The target is the DUF2808 domain-containing protein from Synechococcus elongatus.

Target sequence: MALFSRLAPLAGVLCFGWPSLAIAQTAPQCVPLKAVGSEGSIVSKRVSPNTVFFVRDNWNTDFFVPPDSRYSQFLVSLTSKTVGSGTRDSAGQELYTIRAYLKYDESNTDKLFDQSIELPQGIPFDIQLFSRPYESPYQVNVVVGGERAIGSDYSLTVFGCN

Starting minibinder sequence: MTEEERREARRIARKGLRELRRAARESRGVVIVYVPLPGRVVAFAVYTRLPETAEEMIRAVEEKMKEL

All structures and binding effects described here are computed predictions, and none has been tested by experiment.

## Variant 1: R40E

With R40E, in its second strand, the binder is predicted to bind much more weakly than the starting design. Binder Arg40 rests against target Pro124 and forms a salt bridge with target Asp126. Glutamate would put like charges together, which may explain why the variant has no reliably modeled placement. The starting design remains the incumbent, the best design so far.

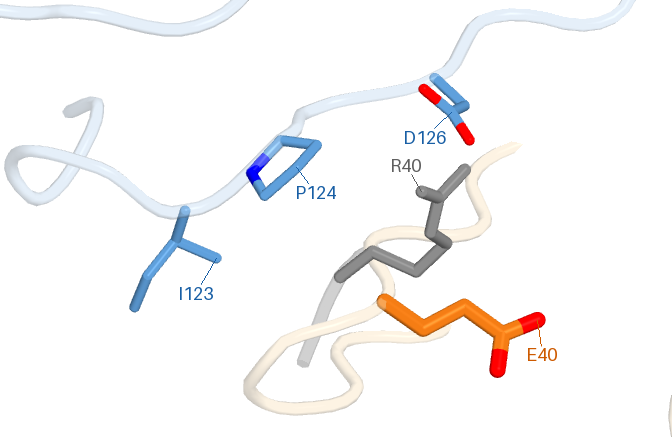
R40E laid onto the earlier pose, with the old side chain gray, the new one orange, and target Ile123, Pro124 and Asp126 blue. The close-ups each come from a single predicted structure, whose polar contacts are dashed; the text goes by what most predictions agree on, which may be fewer bonds.

## Variant 2: A60G

The replacement A60G, in the second helix, weakens predicted binding and is set aside. Binder Ala60 lays its methyl group against target Phe130, whereas the glycine variant cannot be positioned with confidence. Glycine removes that nonpolar contact and tends to loosen helices, so either effect could contribute.

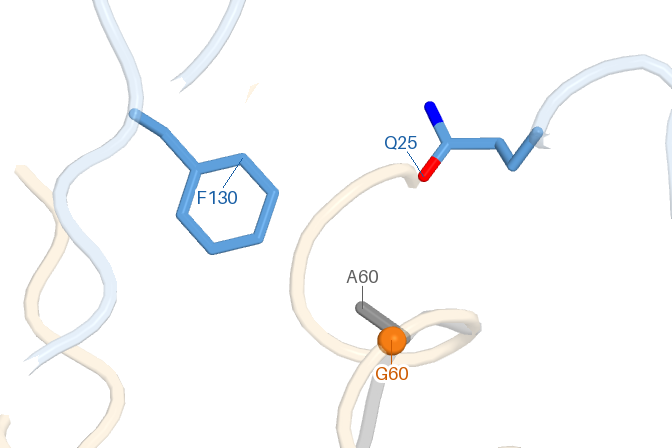
A60G overlaid on the earlier pose, with target Gln25 and Phe130.

## Variant 3: Y34T

Y34T, in the first strand, is predicted to bind more weakly, so the incumbent stands. Binder Tyr34 lies against target Phe125, and with threonine the arrangement of the complex becomes uncertain. A short, branched side chain probably cannot match the reach and broad surface of an aromatic ring.

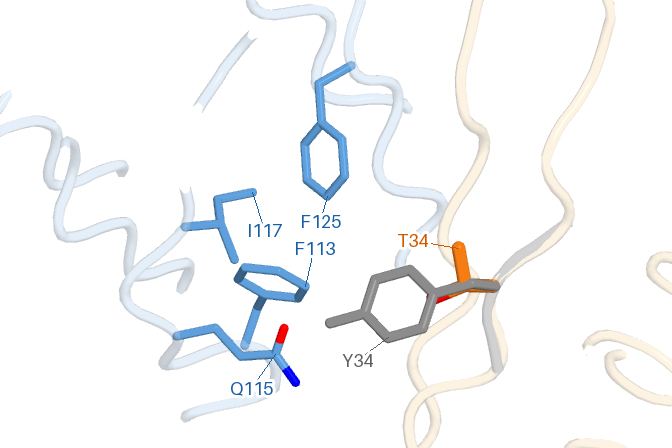
Y34T with target Phe113, Gln115, Ile117 and Phe125.

## Variant 4: A43I

Weaker binding is predicted for A43I, in the second strand, and alanine stays. Binder Ala43 makes backbone hydrogen bonds to target Asp126 and Gln128 and touches target Ile127. The variant has no dependable binding geometry. Although isoleucine generally suits strands, its bulk may be hard to accommodate where the backbones must approach closely enough to pair.

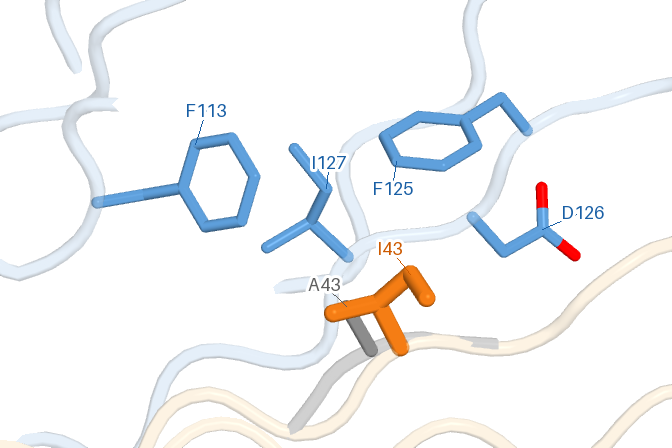
A43I with target Phe113, Phe125, Asp126 and Ile127.

## Variant 5: M57A

M57A, in the second helix, is predicted to bind much more tightly and becomes the incumbent. Both methionine and alanine contact target Phe130, while elsewhere binder Ala43 loses its contact with target Ile127. These contacts do not explain so large a gain. One possibility is that the smaller side chain lets the helix settle more comfortably around the target's ring.

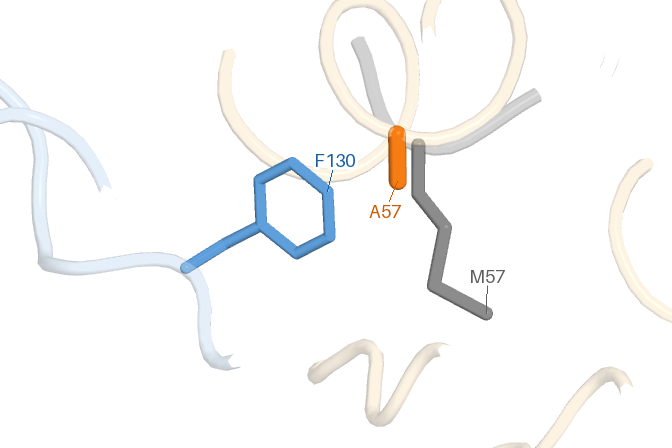
M57A beside target Phe130.

## Variant 6: E52V

Adding E52V, in the second helix, gives a variant predicted to bind much more weakly than the new incumbent, and it is dropped. Binder Glu52 sits against target Pro133, which valine only grazes. The binder also shifts, losing the contact of its Ala43 with target Phe125 and the hydrogen bond from its Glu56 to target Gln73. A nonpolar, beta-branched residue may disturb how this end of the helix is seated.

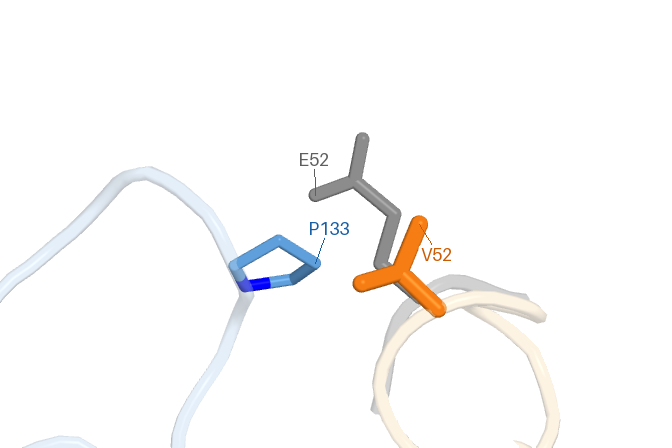
E52V near target Pro133, with the old binder laid onto the new pose.

## Variant 7: R40E

R40E, now in the design carrying M57A, is again predicted to bind much more weakly and is not kept. Binder Arg40 contacts target Pro124 and Asp126, forming a salt bridge with the latter, while glutamate leaves the binder without a convincing placement. The gain from the helix apparently cannot offset a charge reversal on the strand.

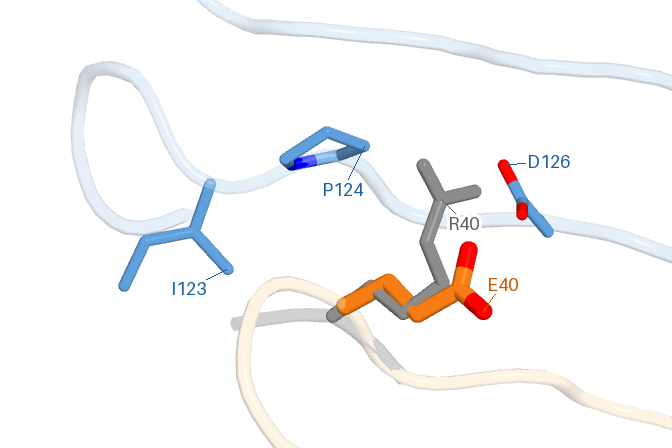
R40E superimposed on the earlier pose, with target Ile123, Pro124 and Asp126.

## Variant 8: Y34Q

Predicted binding is much weaker with Y34Q, so the first strand keeps its tyrosine. Where binder Tyr34 presses against target Phe125, glutamine only brushes target Gln115 and Phe125. Glutamine is longer than threonine, yet neither substitutes for tyrosine. Together they suggest that the flat aromatic surface is what matters here.

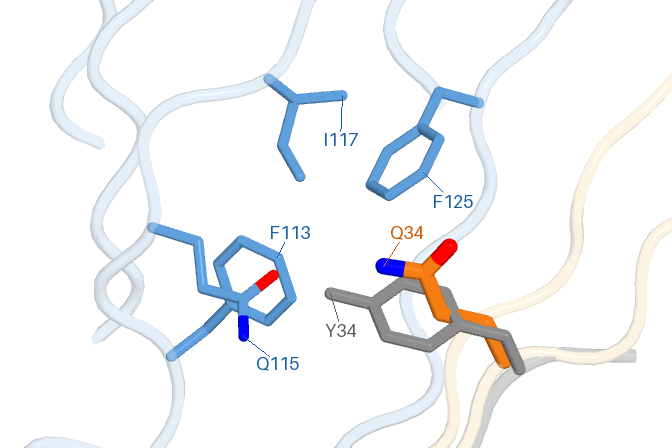
Y34Q with target Phe113, Gln115, Ile117 and Phe125.

## Variant 9: R40W

The R40W variant is predicted to bind much more weakly, leaving the incumbent in place. The contacts of binder Arg40 with target Pro124 and Asp126 give way to a poorly defined complex. Tryptophan offers ample surface but cannot form a salt bridge. Since a neutral residue fares badly as well as an acidic one, the positive charge itself probably matters.

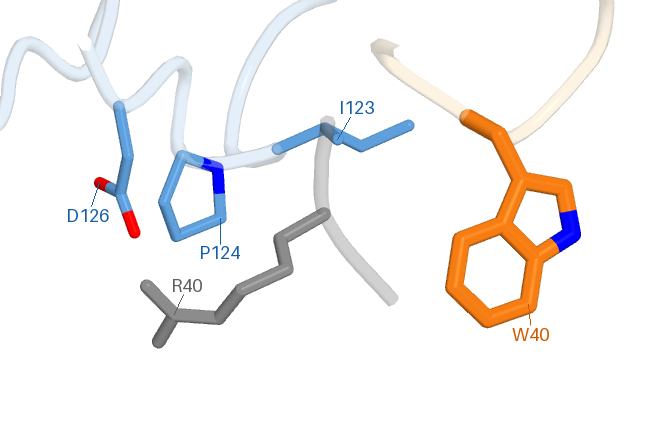
R40W laid onto the earlier pose, with target Ile123, Pro124 and Asp126.

## Variant 10: G39D

G39D, in the loop just before the second strand, is predicted to bind more tightly and joins M57A in the incumbent. Glycine and aspartate both make only glancing contact with target Ile123 and Pro124, so the interface offers no clear explanation. Aspartate is common in turns and might steady the loop leading into binder Arg40.

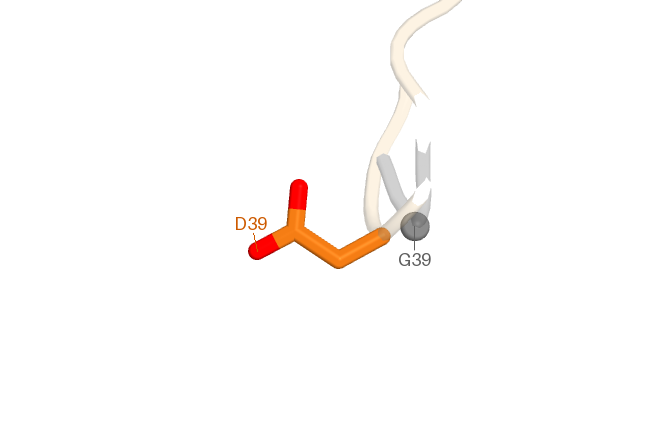
G39D, with no target residue close enough to be drawn.

## Variant 11: E63T

E63T, in the second helix, leaves predicted binding about the same and is not carried forward. Binder Glu63 only skims target Thr26, and threonine has no persistent contact with the target. This peripheral position seems to have little interaction to lose.

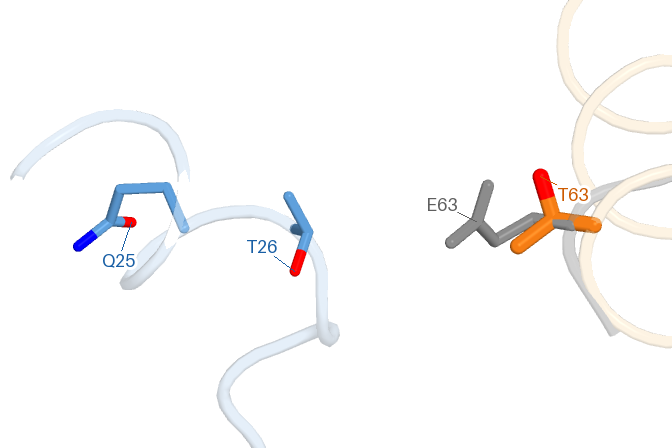
E63T with target Gln25 and Thr26.

## Variant 12: Y47D

Tighter binding is predicted for Y47D, in the second strand, and the incumbent now carries it alongside G39D and M57A. Neither side chain makes more than marginal contact with target Leu112. Elsewhere, binder Ala45 gains a backbone hydrogen bond with target Phe130, while binder Glu52 loses its contact with target Pro133. The benefit may therefore be indirect, arising from a longer stretch of strand pairing.

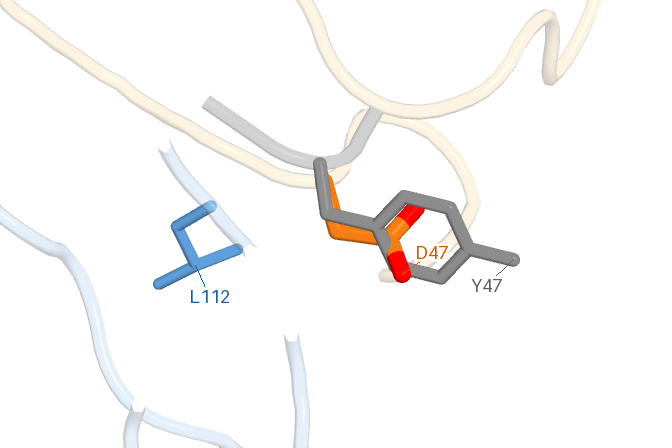
Y47D near target Leu112.

## Variant 13: T53S

With T53S, in the second helix, the binder is predicted to bind about as tightly as the incumbent, which is retained. Serine preserves the hydrogen bond from binder Thr53 to the backbone of target Ser131 but gives up the contact with target Phe130. Binder Glu52 also regains contact with target Pro133. Threonine's methyl group appears dispensable, or its loss is compensated.

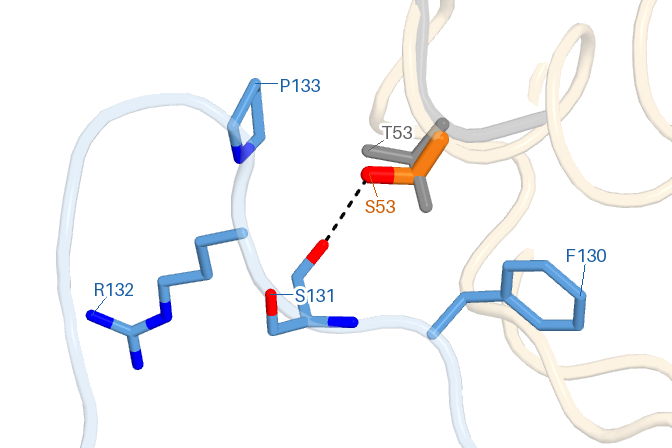
T53S with target Phe130, Ser131, Arg132 and Pro133.

## Variant 14: E56Y

E56Y, also in the second helix, makes no appreciable difference to predicted binding, and glutamate stays. Both residues form hydrogen bonds with target Ser72 and Gln73 and lie against target Gln73 and Phe130. Quite different side chains can apparently fill the same role, and a negative charge does not seem essential here.

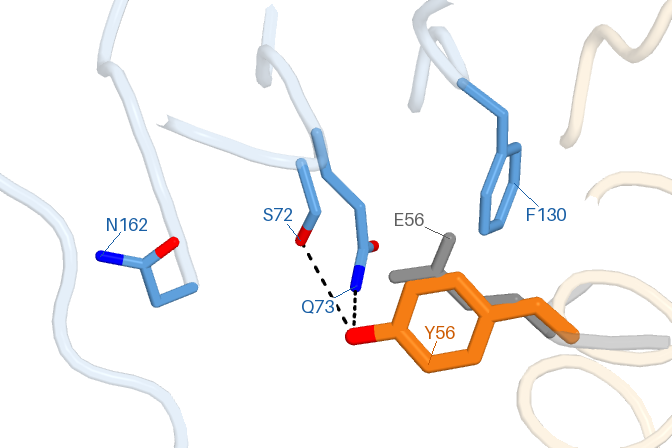
E56Y with target Ser72, Gln73, Phe130 and Asn162.

## Variant 15: E52D

Predicted binding is essentially unchanged by E52D, so the incumbent stands. Binder Glu52 now touches and hydrogen-bonds to target Tyr134, whereas the shorter aspartate holds no steady target contact. Binder Thr53 also loses its hydrogen bond to target Ser131, and binder Glu56 its packing against target Gln73. These interactions seem to be expendable. The earlier penalty for valine, although seen in a different design, may thus reflect its shape or nonpolar character more than the loss of glutamate's own contacts.

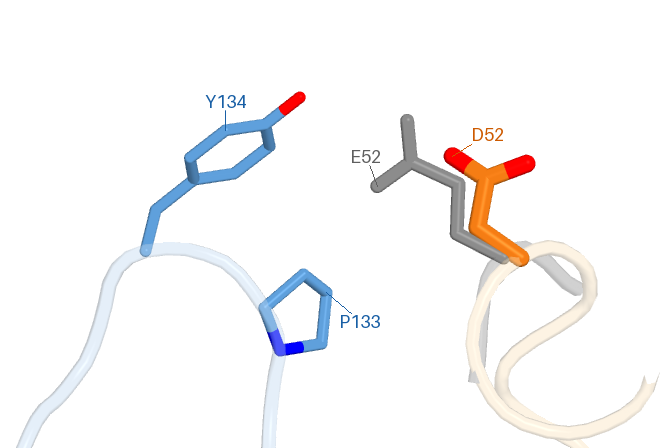
E52D with target Pro133 and Tyr134.

## Variant 16: V30E

V30E, in the first strand, is predicted to bind about as well as the incumbent and is not adopted. Binder Val30 makes a nonpolar contact with target Leu112, while glutamate scarcely reaches target Lys111. Binder Ala45 gains a contact with target Phe113, which may offset the loss. Placing opposite charges near each other does not guarantee a useful salt bridge.

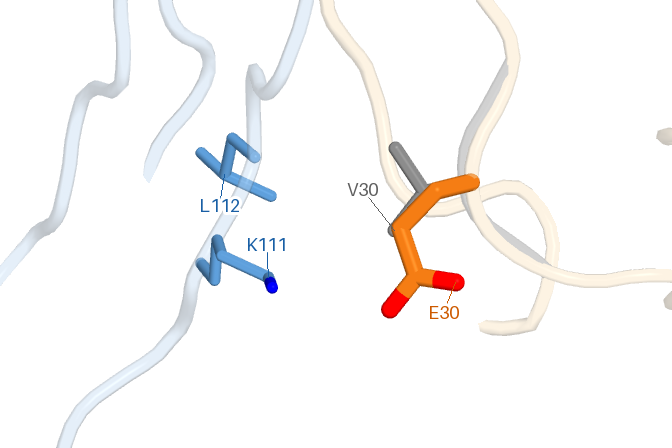
V30E with target Lys111 and Leu112.

## Variant 17: V42L

The replacement V42L, in the second strand, has little effect on predicted binding, and valine is retained. Either side chain rests against target Asp126, although in the variant binder Ile32 loses contact with target Gln115. There seems to be room for a slightly larger aliphatic residue, but no net reward for it.

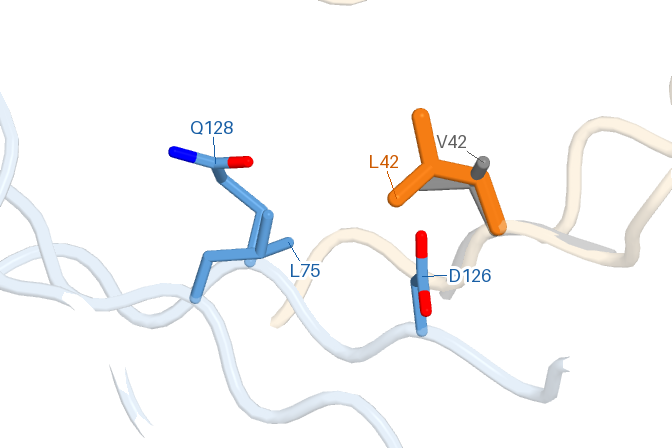
V42L with target Leu75, Asp126 and Gln128.

## What the predictions favor

The best design overall carries G39D, Y47D and M57A, and it is predicted to bind much more tightly than the start, with a confidently modeled interface.

Final minibinder sequence: MTEEERREARRIARKGLRELRRAARESRGVVIVYVPLPDRVVAFAVDTRLPETAEEAIRAVEEKMKEL

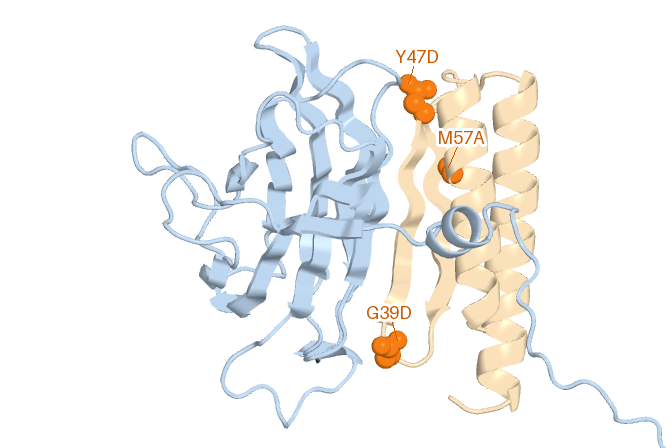
The whole final complex, with the target pale blue, the binder pale orange, and side chains that differ from the start as orange spheres.

The predictions favor a binder that pairs a strand with the target. Binder Val41, Ala43 and Ala45 make backbone hydrogen bonds along target Pro124, Asp126, Gln128 and Phe130, with small alanine preferred to isoleucine at position 43. Beside this pairing, binder position 40 favors a positive arginine facing target Asp126, and position 34 an aromatic ring against target Phe125. Binder Val30 and Ile32 cover target Leu112, Phe113 and Gln115, though position 30 also accepts glutamate.

Target Phe130 is the focus of another cluster, made of binder Phe44, Val46, Thr53, Glu56, Ala57 and Ala60. Size appears to matter here: alanine is favored over methionine at position 57 and over glycine at 60. Aspartate is favored at binder positions 39 and 47, probably for indirect reasons, and either acidic residue serves at 52. Binder positions 42, 53, 56 and 63 tolerate the replacements tried without gaining from them.

On the binder, the predictions argue against giving up the positive charge at 40, exchanging the ring at 34 for a smaller polar group, placing bulky residues at 43 or 57, and putting valine at 52 or glycine at 60.